Designing an antibody Fv against an Aeromonas hydrophila DUF1566 protein

The target is a DUF1566 domain-containing protein from Aeromonas hydrophila.

Target sequence: TISGSGVNKGMLTGVAAGTVTITASGKANGQVFSSTADVTVEPFLTVSNVGSFSIPDVVRLNWEDADAYCNALATAGGGWRLPSLDELVALYDAYQNPLGWPAYSAYWTSAVFNENSHYIVSLLNGGAFGSFNSNHNHSTCIR

Starting antibody Fv, numbered sequentially along each chain: VH: EVKLVESGGDLVKPGGSLKLSCAASGFSFSSYAMSWVRQTPDKRLEWVATIKKDSSEKYYPDSVKGRFTISRDNAKNTLYLQIDSLKSEDTAIYFCARVRGFLLMDYWGQGTSVTVSS VL: DIVMTQSPATLSVTPGDRVSLSCRASQTDSANYHWYQQKSHESPRLLIKFILLRASGIPSRFSGSGSGSDFTLSINSVEPEDVGVYYCQNSGENTATFGGGTKLEIK

Predicted complex (target, then binder):
Amino acid sequence: TISGSGVNKGMLTGVAAGTVTITASGKANGQVFSSTADVTVEPFLTVSNVGSFSIPDVVRLNWEDADAYCNALATAGGGWRLPSLDELVALYDAYQNPLGWPAYSAYWTSAVFNENSHYIVSLLNGGAFGSFNSNHNHSTCIR
Amino acid sequence: EVKLVESGGDLVKPGGSLKLSCAASGFSFSSYAMSWVRQTPDKRLEWVATIKKDSSEKYYPDSVKGRFTISRDNAKNTLYLQIDSLKSEDTAIYFCARVRGFLLMDYWGQGTSVTVSS
Amino acid sequence: DIVMTQSPATLSVTPGDRVSLSCRASQTDSANYHWYQQKSHESPRLLIKFILLRASGIPSRFSGSGSGSDFTLSINSVEPEDVGVYYCQNSGENTATFGGGTKLEIK
């Protein structure tokens, strides 16, 4: 578990879902004030009308391993798969390249490009490319 | 249903200015980048401006850079194109379009006609 | 900037014909190529995205293909409602470039 923080700066690999209470205190006109707020940290990122995306590992995978990884992912009770091309483009549209997720390569989709290749999408600029299944690319999963 | 409606096209003289508007409905306007594309009388299509959803970046081809300004008001679900120093080459039907990913234009408006003539 | 060259400029066909519209790019190595249809007195409509994929609501008679710098829009049985101009489009870094269009007409 994490107390008091966990969502500031960079990627937070291994962050568990939960509620974090943030307390602010101060004085004004000689009077002490205190307030609290509860912040829920989810182990996934939700895009309205599209779905929830898992937080990616820094490890890049070939396509078969990425597909198997998403199908086996147990986060938040499971039910994950590789996103379609449209779903991954929608993730880019929602955030317009400010996610801070790994970007050494683009991200795998389930969409077949041609024999032995699938589409990948850059989360930096939204561009789509074909990538041979043997290449290693980042993975995020959707449910 | 996604709907984009352009307005503000007019007959103007060279050197003049014009501001086009595009009213958006049927989708979360503030969640999408938007573009303007014009169609000249010879039916060619030319991209002329793109703006990111939060207005943080704006892009133009060299042919219009410095004369065209794209802007948006997310509270009013409206996209704008300010066209200054109008030239006869700017005569066209101007379309606004919703952008997906890397300049995929998945929905287009009906267009508004701009004619630049002495 | 990338140059998009479409051919032919005009294609006259009979309903039921199988037709192919060609688009060539001056550069390669991307899947960011799209096709649009513009019928008379209408705005452009997305047909094919990312070289191969039909947009939502597009009839199955339309298909895209291509690799490298050569891309093809195919209509496997032309219908009278398909009359119009077809444009290919490439996306570069923060830019978009359209081909000159192919006019499809019925004999």

All structures and binding effects described here are computed predictions, not experimental measurements.

1. When light-chain p.Asn32Asp is applied, contact with the target should weaken sharply. In the parent, this CDR-L1 asparagine rests against target Gly127 and hydrogen-bonds to the backbone of target Ala128. Aspartate has nearly the same shape but adds a negative charge, which this parent may accommodate poorly. The mutant has no reliable modelled placement to show the cause, and the parent stays.

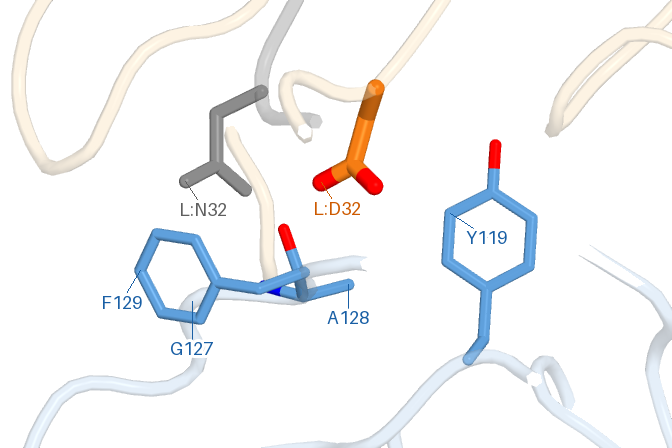
Light-chain p.Asn32Asp beside target Gly127 and Ala128, with the old side chain gray, the new one orange and target residues blue. Throughout, dashed lines are the polar contacts of just the one model drawn; some don't hold up in repeat predictions, and the text doesn't count them.

2. Following light-chain p.Ile51Trp, the complex shows severely impaired predicted binding. Ile51, in CDR-L2, makes a hydrophobic contact with target Phe113, a loop residue. Tryptophan is also hydrophobic, but its rigid double ring may be too large here. The mutant cannot be positioned with confidence, and isoleucine is kept.

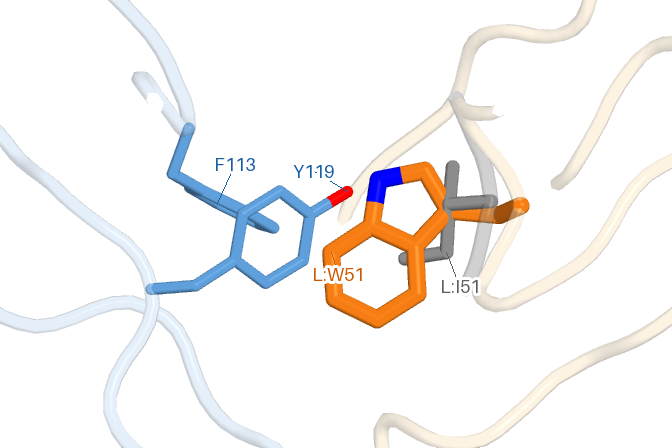
Light-chain p.Ile51Trp, laid onto the parent's pose, near target Phe113 and Tyr119.

3. With heavy-chain p.Gly101Thr, predicted binding goes down steeply. Gly101, in CDR-H3, hydrogen-bonds through its backbone to Asp93 on a target helix. Glycine permits close approach and unusual backbone angles, and threonine may obstruct either. No dependable binding arrangement emerges, so the parent is retained.

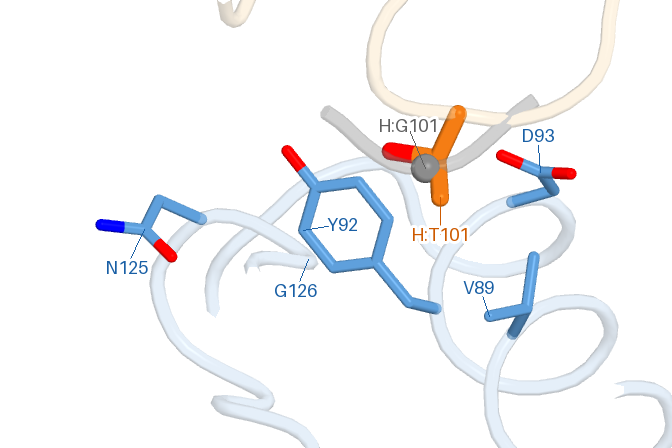
Heavy-chain p.Gly101Thr with target Val89, Tyr92 and Asp93.

4. Heavy-chain p.Ser31Met and p.Arg100Lys come together with light-chain p.Leu52Ile. Predicted verdict: a loss. The parent's CDR-H3 Arg100 forms a salt bridge with target Asp93, hydrogen-bonds to the backbone of target Asp86 and lies against target Val89. Lysine keeps the charge but only grazes Val89 and Asp93. Heavy-chain residue 31, in CDR-H1, remains marginal to Asp93, while light-chain residue 52, in CDR-L2, shifts from target Phe113 to Tyr119. Losing arginine's broad hydrogen-bonding group is a plausible cause, though no replacement is isolated. None is kept.

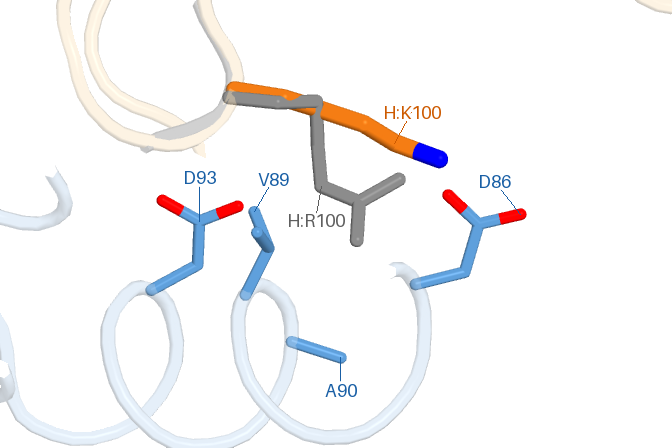
Heavy-chain p.Arg100Lys with target Asp86, Val89 and Asp93.

5. When heavy-chain p.Lys53Leu is applied, modelled binding should persist about unchanged. Lys53, in CDR-H2, hydrogen-bonds to the backbone of target Ala94. Leucine cannot make that bond and instead leans on target Gln96. Either the contacts compensate for each other or neither contributes much. Lysine stays.

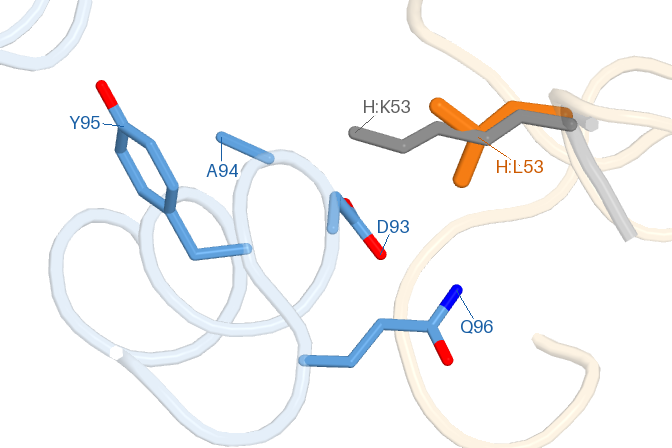
Heavy-chain p.Lys53Leu with target Ala94 and Gln96.

6. Following light-chain p.Leu52Tyr, the complex shows essentially unchanged predicted binding. Tyrosine preserves leucine's contact with target Phe113 and adds a hydrogen bond to target Asn114. Elsewhere, light-chain Glu93 comes to rest against target Asn125. Added contacts need not bring a gain, perhaps because a new hydrogen bond often just replaces one to water. The parent keeps leucine.

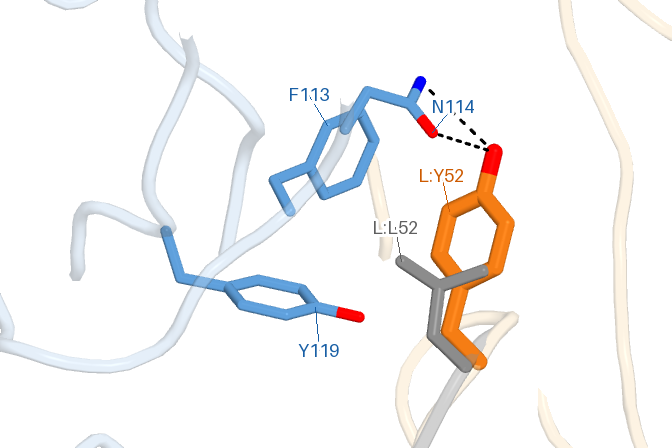
Light-chain p.Leu52Tyr with target Phe113, Asn114 and Tyr119.

7. With light-chain p.Asp29Ile, predicted binding more or less stays put. This CDR-L1 position only brushes target Phe129, before and after. A hydrophobic side chain could suit that ring, but it apparently sits too far away to benefit. The replacement is not carried forward.

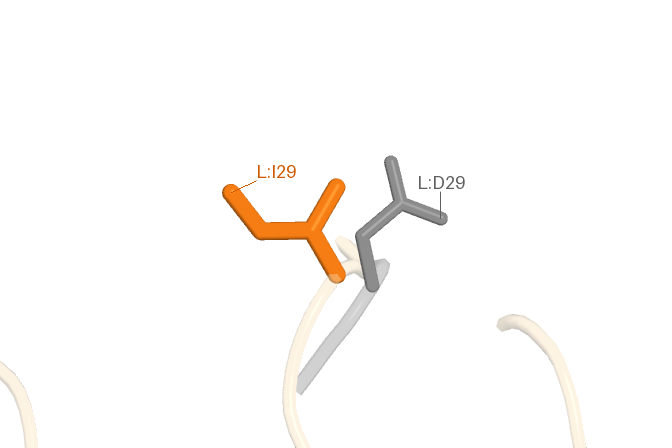
Light-chain p.Asp29Ile, with no target residue close enough to be drawn.

8. For light-chain p.Phe50Ile, the computed verdict is a loss. Phe50, in CDR-L2, sits against target Leu85, Tyr119 and Ala128, and its backbone hydrogen-bonds to Tyr119. Isoleucine keeps all of these. However, light-chain Ala31 loses its contact with Tyr119 and its backbone hydrogen bond with Ala128. New contacts, from light-chain Leu53 to target Leu85 and light-chain Glu93 to target Asn125, do not make up the difference. The aromatic ring may help seat CDR-L1 against the target strand, and it is retained.

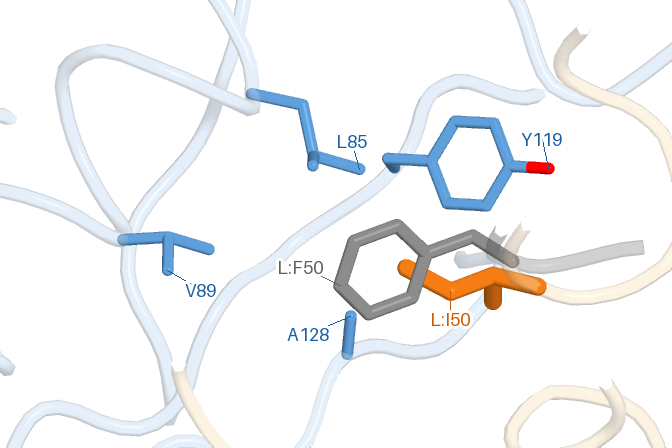
Light-chain p.Phe50Ile with target Leu85, Tyr119 and Ala128.

9. When heavy-chain p.Gly101Val is applied, the predicted interaction should weaken greatly. The mutant has no trustworthy pose in which to find glycine's backbone bond to target Asp93. Valine resembles threonine in shape but is nonpolar, so the shared result points to bulk or backbone restriction more than polarity. Glycine stays.

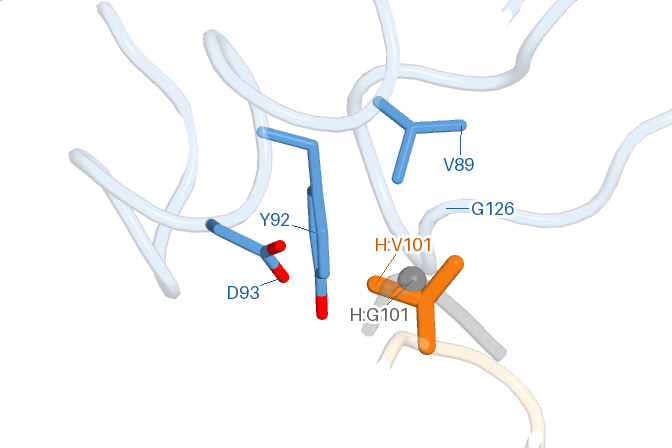
Heavy-chain p.Gly101Val with target Val89, Tyr92 and Asp93.

10. Following heavy-chain p.Gly101Gln, the complex shows greatly impaired modelled binding. Glutamine is flexible and does not branch next to the backbone, yet the parent's close fit at target Asp93 again gives way to an uncertain placement. Branching alone therefore seems insufficient to explain this position. The parent is unchanged.

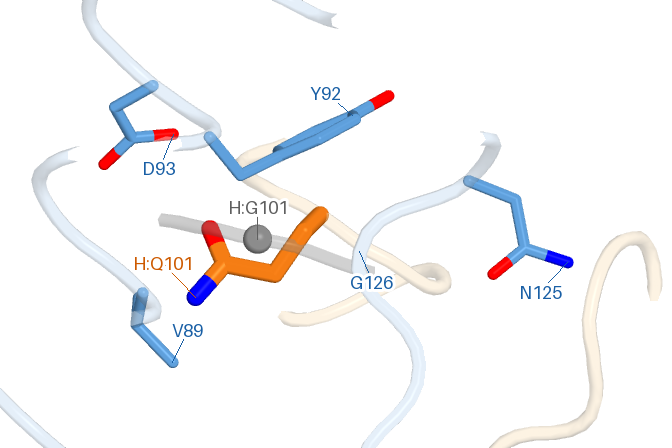
Heavy-chain p.Gly101Gln with target Tyr92, Asp93 and Gly126.

11. With heavy-chain p.Ser31Gly plus light-chain p.Tyr33Leu and p.Thr95Ser, predicted binding goes up. Heavy-chain residue 31 still only skims target Asp93. Light-chain residues 33 (CDR-L1) and 95 (CDR-L3) have no consistent target contact in either form. The contacts thus do not explain the gain. Smaller side chains might let the loops settle differently, but no single replacement can be credited. This mutant becomes the parent.

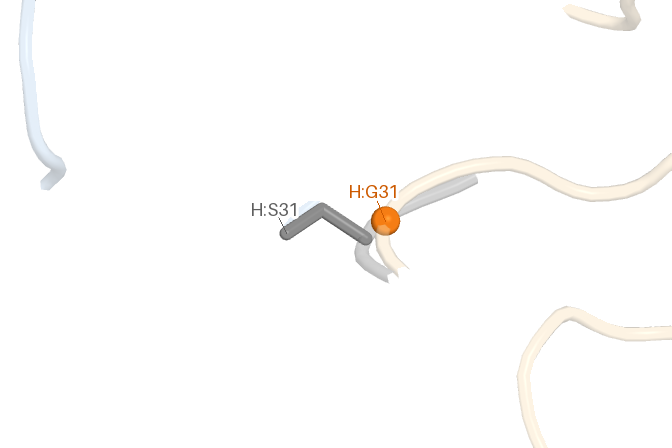
Heavy-chain p.Ser31Gly, with no target residue near enough to be drawn.

12. Next is heavy-chain p.Gly101Phe. Predicted verdict: a large loss. A bulky ring replaces the glycine whose backbone bonds to target Asp93, and the mutant finds no credible placement. Polar, aliphatic and aromatic side chains have now fared alike, suggesting that the site needs glycine's small size or backbone freedom. Glycine is kept.

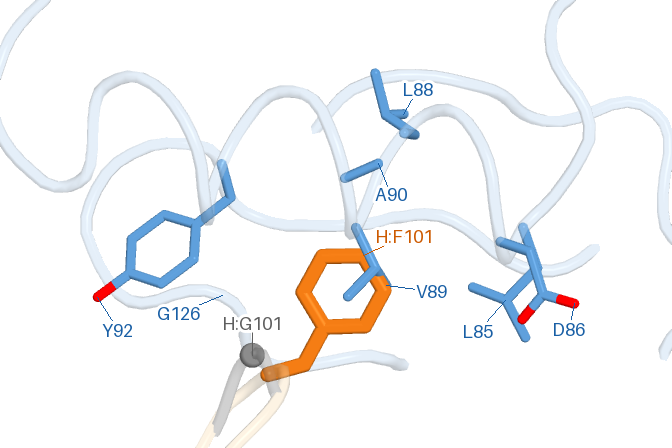
Heavy-chain p.Gly101Phe, laid onto the parent's pose, with target Leu85, Val89 and Tyr92.

13. When heavy-chain p.Phe102Arg is applied, predicted contact with the target should strengthen. Phe102, in CDR-H3, lies across target Asn125, Gly126 and Gly127. Arginine keeps the Gly127 contact, hydrogen-bonds to Asn125 and makes a backbone-to-backbone bond with Gly126, although light-chain Asn32 stops pressing against target Ala128. An asparagine followed by glycines offers mostly polar groups, which probably suits a hydrogen-bond donor better than a nonpolar ring. This mutant is the new parent.

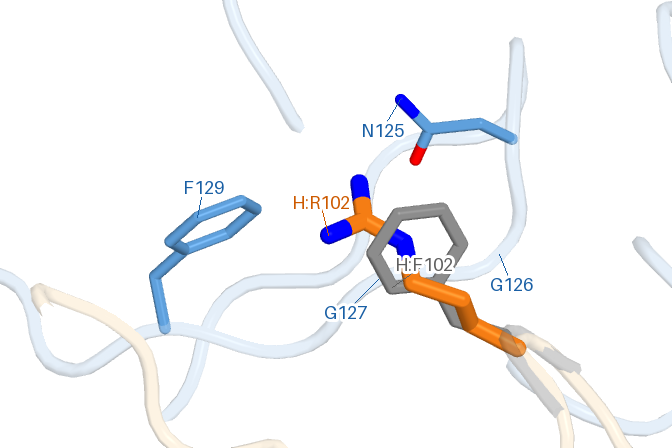
Heavy-chain p.Phe102Arg with target Asn125, Gly126 and Gly127.

14. Following light-chain p.Asn32Asp in this parent, the complex shows improved predicted binding. Aspartate keeps asparagine's contact with target Gly127 and its hydrogen bond to the backbone of target Ala128, and also nestles against Ala128. Light-chain Glu93 gains contact with target Asn125, while heavy-chain Arg102 loses its backbone bond to target Gly126. The same replacement was a large predicted loss in mutant 1, so context matters. Arg102, which also touches Gly127, may now balance the negative charge, although the replacements from mutant 11 could contribute too. Aspartate is carried forward.

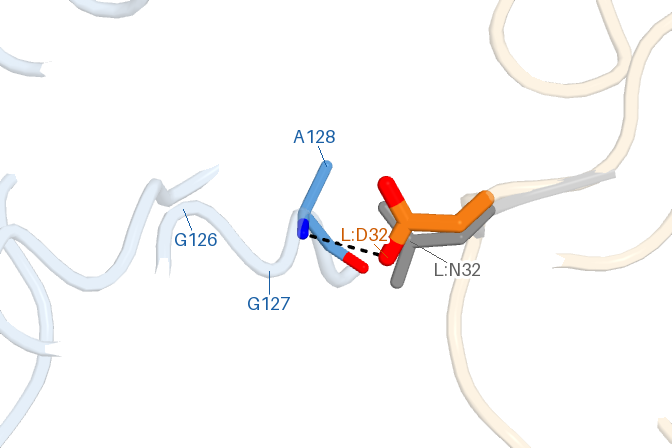
Light-chain p.Asn32Asp with target Gly126, Gly127 and Ala128.

Mutant 14 is the best design overall, with a confidently modelled interface and far better predicted binding than the start. It carries heavy-chain p.Ser31Gly and p.Phe102Arg, and light-chain p.Asn32Asp, p.Tyr33Leu and p.Thr95Ser.

Final sequence: VH: EVKLVESGGDLVKPGGSLKLSCAASGFSFSGYAMSWVRQTPDKRLEWVATIKKDSSEKYYPDSVKGRFTISRDNAKNTLYLQIDSLKSEDTAIYFCARVRGRLLMDYWGQGTSVTVSS VL: DIVMTQSPATLSVTPGDRVSLSCRASQTDSADLHWYQQKSHESPRLLIKFILLRASGIPSRFSGSGSGSDFTLSINSVEPEDVGVYYCQNSGENSATFGGGTKLEIK

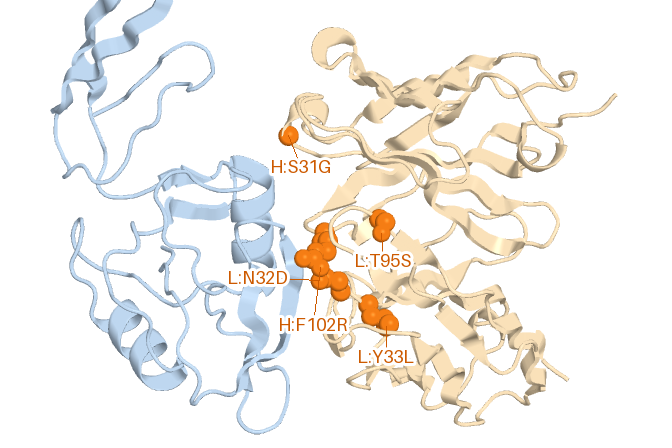
The whole final complex, with the target pale blue, the binder pale orange and side chains that differ from the start as orange spheres.

Along the target's helical surface, the predictions favor positive charges facing Asp86 and Asp93, supplied by light-chain Lys49 and heavy-chain Arg100 respectively, with glycine at heavy-chain 101. Heavy-chain Lys52 and Lys53 add hydrogen bonds from target Tyr92 to Gln96, though position 53 also accepts leucine.

Against target Leu85, Phe113 and Tyr119, they favor hydrophobic light-chain residues: phenylalanine at 50, isoleucine at 51, and leucine at 53, with leucine or tyrosine at 52. Along target Asn125 to Phe129, they favor hydrogen bonding from heavy-chain Arg102, the backbone of light-chain Ala31 and, in the final background, light-chain Asp32.

The predictions argue against threonine, valine, glutamine or phenylalanine at heavy-chain 101, tryptophan at light-chain 51, isoleucine at light-chain 50, and adding Asp32 alone to the starting light chain. Less certainly, they also discourage exchanging heavy-chain Arg100 for lysine.